User: The target is transcription elongation factor GreB from Yersinia pestis: MAKSNYITREGWQALDRELHYLWREERPVVTQAVSEAAAMGDRSENAEYIYGKKRLREIDRRVRFLAKRLEVLKIVDPDPRQEGKVFFGAWVRVENEQEEQRIFRLVGPDEFDPAKKWISIDSPVARALIGKQVDDEVTVQTPNGEATYWILEIRYRPFDEDRPFNEDIDN

The starting binder is this nanobody: EVQLVESGGGLVQPGGSLRLSCAASGFFNEFSAFSWVRQAPGKGLEWVATIRLVDGSTDYVDSVKGRFTISRDNAKKSLYLQMNSLRAEDTAVYYCAKGVFLSPPGDFEYRGQGTLVTVSS

Backbone model:
Amino acid sequence: MAKSNYITREGWQALDRELHYLWREERPVVTQAVSEAAAMGDRSENAEYIYGKKRLREIDRRVRFLAKRLEVLKIVDPDPRQEGKVFFGAWVRVENEQEEQRIFRLVGPDEFDPAKKWISIDSPVARALIGKQVDDEVTVQTPNGEATYWILEIRYRPFDEDRPFNEDIDN
Amino acid sequence: EVQLVESGGGLVQPGGSLRLSCAASGFFNEFSAFSWVRQAPGKGLEWVATIRLVDGSTDYVDSVKGRFTISRDNAKKSLYLQMNSLRAEDTAVYYCAKGVFLSPPGDFEYRGQGTLVTVSS
């Protein structure tokens, strides 16, 4: 499937840092190691040679991909006119039918991260949320079945969810 | 998106010189590579030369080594091909092309419309 070219500024910068690290820092180190292994010529050096050559191919493949991708990606920054509605880059607090709250961040397909609850703008949940406002209801067909959400809050920066908050031993 | 506009083509005698220019506009990063490719009448595209923005490194097809020099001016976003000691077989439409570095010669994503070089007595 074709994927969107939208990305957050932070996501673009992360890919750019990876590209620069691979080319300017890791690749020279691996290249030198391969050269040294080739000069020695025993079985131990052959293993290092093989590993290093494999790593160089991996680096070159990733560098080529990132160089192409970064040129076509379109950075979408927050726009004050989007306040109150869900658009790209939004952080959205929702509640499901079980009154369980969830937070989603709508990001590009090159930067989504399930562990951080960052969902791709191409996902069914994100598609259903786009354009909606607080108190709207959305129903989404996901791979795990139908899900209904009500939008509780929308913002264009992280929610402050650190709640360890007051120490119980205040003791 | 990247746009490429070539200029500097024309008619020249064997042994003469020409300098081709390519103006690049739009966004591209330092991991870009720019090339000249050419197409002689009735022939396919032939890669001629590449320069990589990241380190200024260059490569040439063997038939032009020592005669052609690819260069760039980052401030003007311009690419050049200095062609010396021209021969009849250099007659072609010359295209400026843009790809990423580490791609094989002749592998590019964008190409200009070309400029004609004719080497003839």
């Amino acid at each position: 499937m074709a994927k969107s070219n939208y990305i957050t500024r932070e996501g673009w910068q992360a890919l750019d840092r990876e590209l620069h690290y691979l080319w300017r820092e890791e690749r020279p180190v691996v290249t030198q190691a391969v050269s040294e292994a080739a000069a020695m010529g025993d079985r131990s050096e052959n293993a290092e040679y093989i590993y290093g050559k494999k790593r160089l191919r991996e680096i070159d493949r990733r560098v080529r991909f990132l160089a192409k991708r970064l040129e076509v990606l379109k950075i979408v920054d927050p726009d004050p006119r989007q306040e109150g509605k869900v658009f790209f880059g939004a952080w959205v607090r929702v509640e499901n039918e079980q009154e369980e709250q969830r937070i989603f961040r709508l990001v590009g397909p090159d930067e989504f991260d399930p562990a951080k609850k960052w969902i791709s703008i191409d996902s069914p949940v994100a598609r259903a949320l786009i354009g909606k406002q607080v108190d709207d209801e959305v129903t989404v067909q996901t791979p795990n079945g139908e899900a209904t959400y009500w939008i509780l809050e929308i913002r264009y920066r992280p929610f402050d969810e650190d709640r360890p908050f007051n120490e119980d031993i205040d003791n | 998106e990247v746009q490429l506009v070539e200029s500097g083509g024309g008619l020249v005698q064997p042994g003469g010189s020409l300098r081709l220019s390519c103006a690049a506009s739009g966004f591209f990063n330092e991991f870009s590579a720019f090339s000249w490719v050419r197409q002689a009448p009735g022939k396919g595209l032939e890669w001629v030369a590449t320069i990589r923005l990241v380190d200024g490194s260059t490569d040439y097809v063997d038939s032009v080594k020592g005669r052609f020099t690819i260069s760039r001016d980052n401030a003007k976003k311009s690419l050049y091909l200095q062609m010396n000691s021209l021969r009849a077989e250099d007659t072609a439409v010359y295209y400026c092309a843009k790809g990423v570095f580490l791609s094989p010669p002749g592998d590019f994503e964008y190409r200009g419309q070309g400029t004609l070089v004719t080497v003839s007595s």

Where do they meet?

Model: The nanobody's CDR1 and CDR3 loops sit on a helical surface of GreB, where L19, W23, V63 and A67 offer nonpolar contact among H20, basic R24, R64 and K68, and acidic D60 and E71. Numbering is sequential along each chain and follows no antibody scheme. All structures and outcomes here are model predictions, untested by experiment.

User: The first step swaps V to P at position 100 in CDR3, where valine rests against the target's R64, A67 and K68. Is this a gain-of-affinity substitution?

Model: No, it reduces predicted affinity, so the start remains the working design. The variant has no reliable pose to inspect, though proline may restrict the loop's backbone unfavorably.

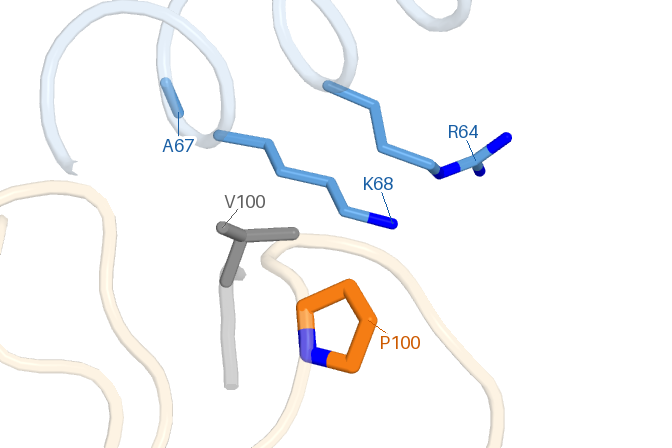
V to P at position 100 near target R64, A67 and K68, with the old side chain gray, the new one orange and target residues blue. Throughout, dashed lines are the polar contacts of just the one model drawn; a bond that most other predictions lack is treated as absent in the text.

User: Binder F101 in CDR3 contacts the target's W23 and V63. Does F to H at position 101 raise, lower or preserve binding?

Model: It lowers predicted binding, and F101 stays. The complex cannot be placed with confidence, but a smaller, more polar ring plausibly suits those nonpolar neighbors less well.

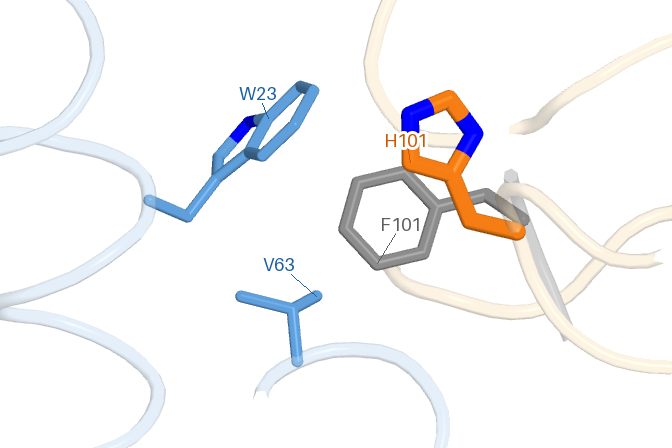
F to H at position 101, beside target W23 and V63.

User: Binder E109 in CDR3 lies against the target's K68, near the like charge of its E71. Tell me plainly whether E to D at position 109 helps or harms binding.

Model: It helps slightly in the prediction, and D109 enters the working design. The shorter acid forms a salt bridge with target K68, which may explain the gain, although E71 remains close. Elsewhere, binder F27 gains contact with target W12, L70 and E71, while binder S32 loses its hydrogen bond to E71.

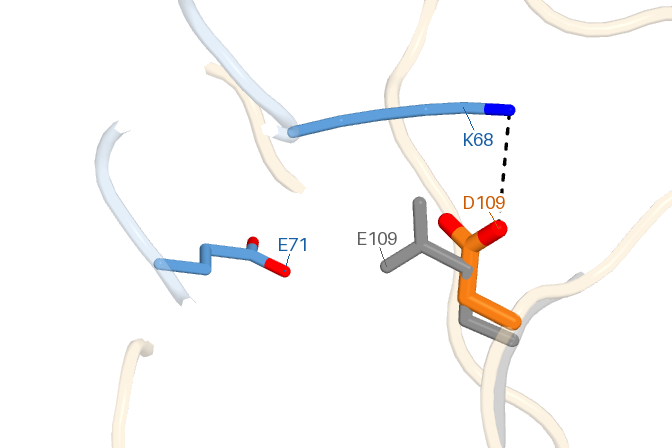
E to D at position 109, beside target K68 and E71.

User: Back to the binder ring touching target W23 and V63: what does F to A at position 101 do to affinity?

Model: It lowers the computed affinity, so F101 is kept. Alanine only grazes target R64, and binder S103 and D107 lose their hydrogen bond and salt bridge to that arginine, though binder E30 gains a hydrogen bond to target W23. The ring probably both covers the nonpolar patch and steadies the loop.

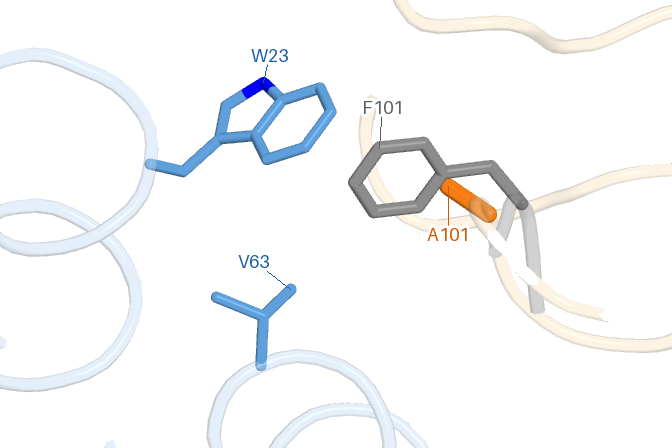
F to A at position 101, beside target W23 and V63.

User: Binder F27 in CDR1 now touches the target's W12, L70 and E71. How would you describe the impact of F to H at position 27?

Model: Strongly negative for predicted binding, so F27 remains. No trustworthy pose emerges, leaving the size of the drop unexplained. Phenylalanine may supply nonpolar packing or support the shape of CDR1.

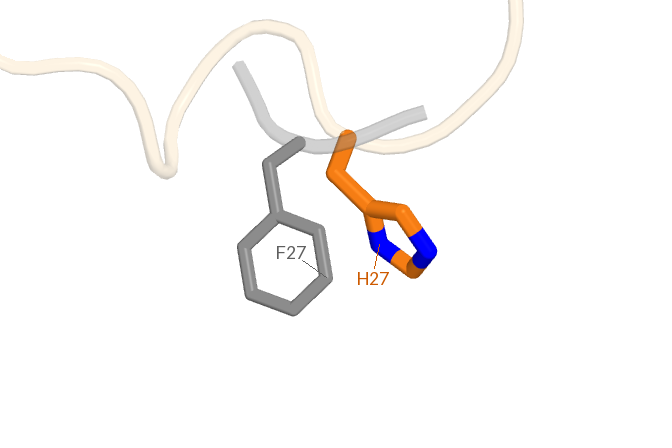
F to H at position 27, with the old binder laid onto the new pose and no target residue near enough to draw.

User: With D109 in place, binder V100 contacts target A67 and K68. Is V to P at position 100 a gain-of-affinity swap in this setting?

Model: No, modelled affinity falls again, and valine stays. The pose is once more uncertain, and the repeat suggests that proline suits this position poorly with either acid at 109.

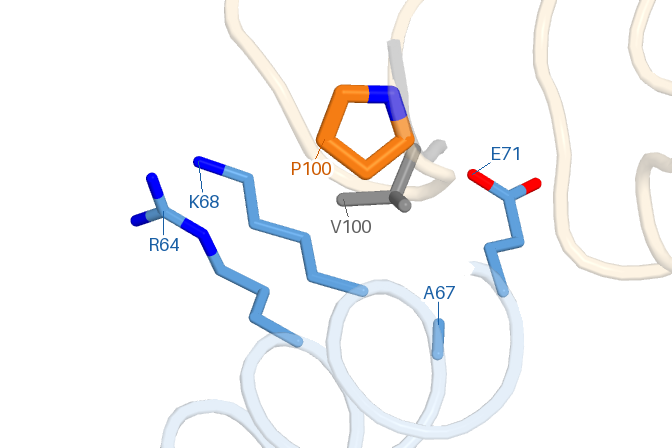
V to P at position 100, beside target R64, A67, K68 and E71.

User: Take that same valine against target A67 and K68. Indicate whether V to L at position 100 raises, lowers or preserves binding.

Model: It is predicted to lower it, leaving the working design unchanged. There are no dependable contacts to read. Since leucine is also nonpolar, valine's compact, beta-branched shape may be what matters.

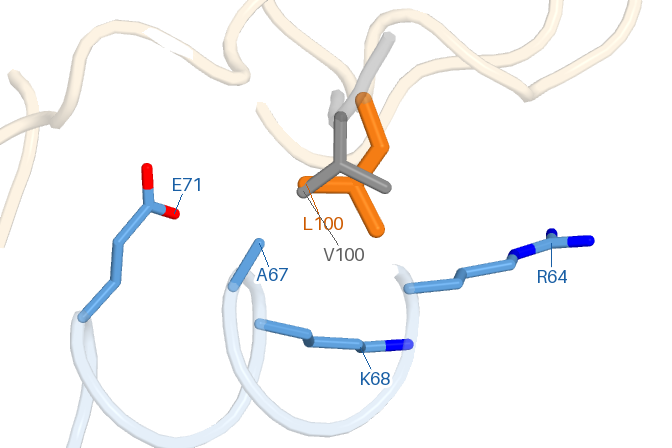
V to L at position 100, beside target R64, A67, K68 and E71.

User: Binder E30 in CDR1 makes a salt bridge with the target's R24. Does E to I at position 30 help or harm?

Model: It harms expected binding, so E30 is retained. Isoleucine just brushes target H20 and R24, and the lost charge pair is a likely cause. Binder N29 gains hydrogen bonds to target A67 and E71, but binder F27 leaves target L70 and E71, and binder L102 leaves target W23.

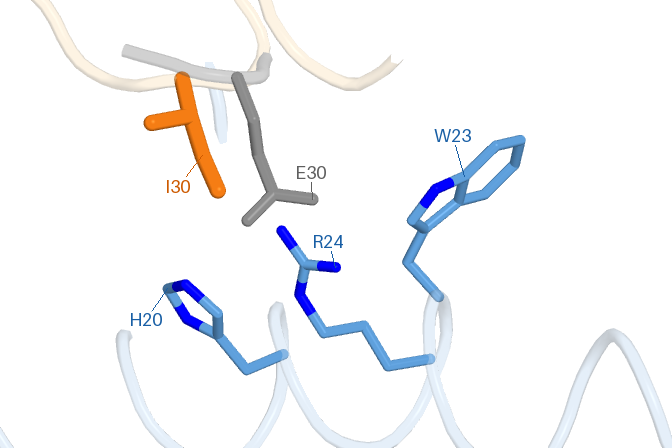
E to I at position 30, beside target H20, W23 and R24.

User: Binder S103 in CDR3 hydrogen-bonds to the target's R64. What does S to D at position 103 do to affinity?

Model: It raises predicted affinity, and D103 joins D109 in the working design. Aspartate forms salt bridges with both R64 and K68 on the target. Matching that basic pair apparently outweighs binder F27's lost contacts with target W12 and L70.

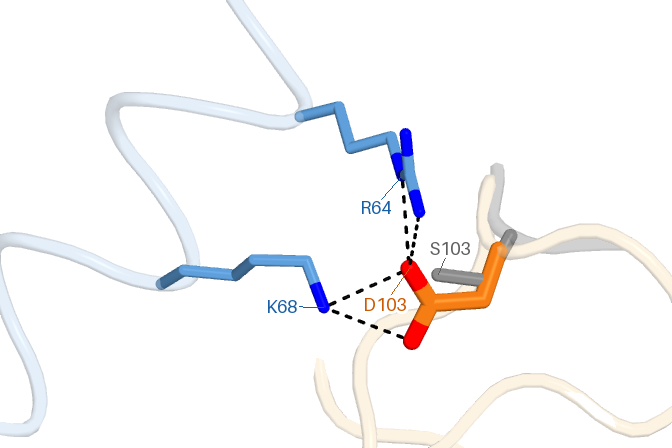
S to D at position 103, beside target R64 and K68.

User: Binder E30 still pairs with target R24. How would you describe the impact of E to Y at position 30?

Model: Negative for binding, the model suggests, so glutamate stays. Tyrosine leans on target R24 without a salt bridge. Binder V54 gains contact with target W23, while binder L102 loses target V63. Together with the isoleucine result, this points to a need for negative charge here.

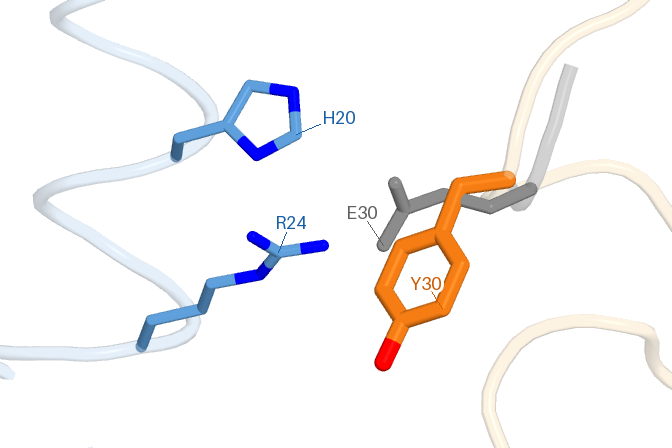
E to Y at position 30, beside target H20 and R24.

User: Binder L102 in CDR3 nestles against the target's W23, D60, V63 and R64. Is L to G at position 102 a gain-of-affinity substitution?

Model: No, computed affinity drops sharply, and L102 is kept. Glycine scarcely reaches target R64. Nearby packing rearranges, with some new contacts, but binder F31 loses target H20 and binder F101 loses target V63. Removing the side chain probably leaves a gap and loosens the loop.

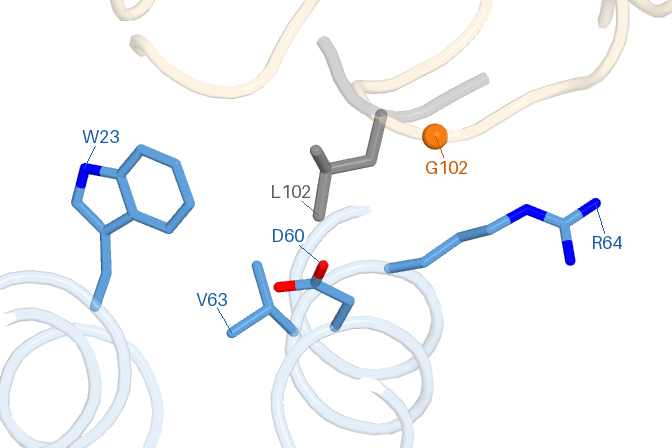
L to G at position 102, beside target W23, D60, V63 and R64.

User: Binder D109 lies against target K68 and forms a salt bridge with it. Tell me plainly whether D to Y at position 109 helps or harms.

Model: It harms predicted binding, so D109 remains. Tyrosine still touches target K68 and hydrogen-bonds to target E71, but K68 loses its salt bridges to both binder positions 109 and 103. That loss seems to cost more than added packing by binder F27 and K98 returns.

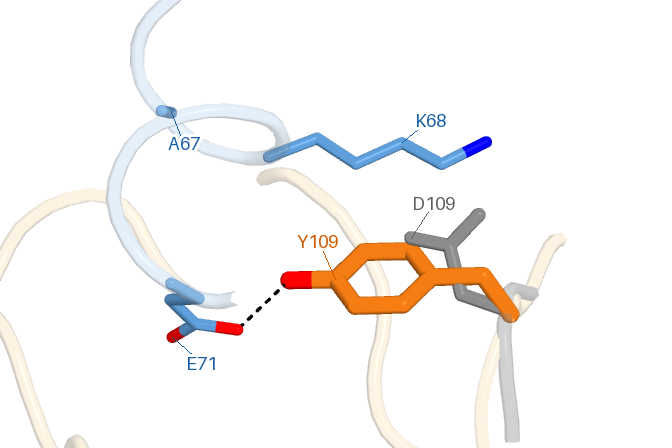
D to Y at position 109, beside target A67, K68 and E71.

User: Binder F31 in CDR1 sits against the target's L19, H20, W23 and A67. Does F to W at position 31 raise, lower or preserve binding?

Model: It raises modelled binding, and the working design takes on W31. Tryptophan touches the same target residues, and binder E30 gains a hydrogen bond to target H20. The larger ring may cover this largely nonpolar patch more fully.

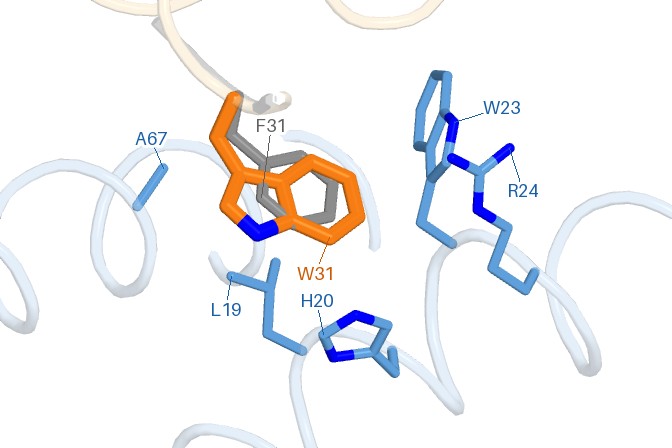
F to W at position 31, beside target L19, H20, W23, R24 and A67.

User: Binder D103 bridges the target's R64 and K68. What does D to W at position 103 do to affinity?

Model: This step lowers predicted affinity greatly, so D103 stays. Tryptophan rests on target R64, but both salt bridges vanish, as does binder D107's bridge to R64. Binder W31 and V100 also lose target A67. Bulk appears to be a poor substitute for charge here.

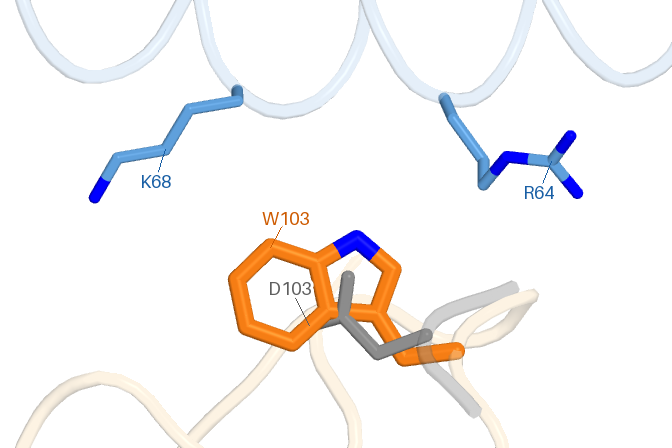
D to W at position 103, beside target R64 and K68.

User: Which design ranks best overall?

Model: The one combining F to W at position 31, S to D at position 103 and E to D at position 109. It is predicted to bind far better than the start, with moderate confidence in its interface.

Its sequence is: EVQLVESGGGLVQPGGSLRLSCAASGFFNEWSAFSWVRQAPGKGLEWVATIRLVDGSTDYVDSVKGRFTISRDNAKKSLYLQMNSLRAEDTAVYYCAKGVFLDPPGDFDYRGQGTLVTVSS

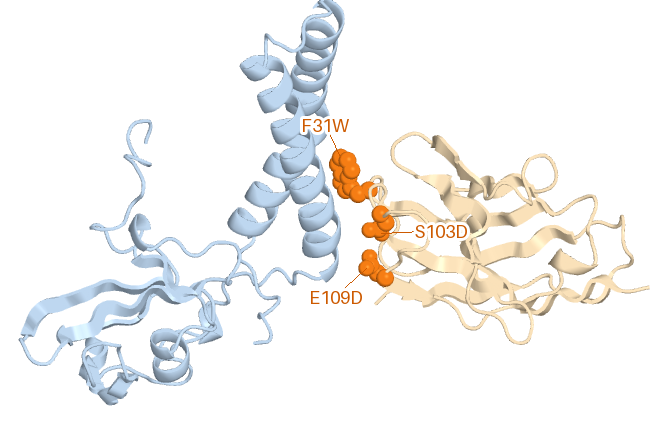
The whole final complex, with the target pale blue, the binder pale orange and side chains that differ from the start as orange spheres.

User: What does this target want from a binder?

Model: The predictions favor a nonpolar core flanked by acids. Binder W31, F101 and L102 gather around target W23, with tryptophan preferred over phenylalanine at 31. Compact V100 on the binder suits target A67 and K68, and phenylalanine is much preferred to histidine at binder position 27.

Around that core, binder E30 pairs with target R24, while binder D103, D107 and D109 engage target R64 and K68 between them. Binder K98 pairs with target E71, although no swap tests K98 or D107 directly.

The predictions argue against shrinking the binder's side chains at 101 or 102, putting histidine at 27 or 101, using proline or leucine at 100, and trading the acids at 30, 103 or 109 for bulky uncharged residues.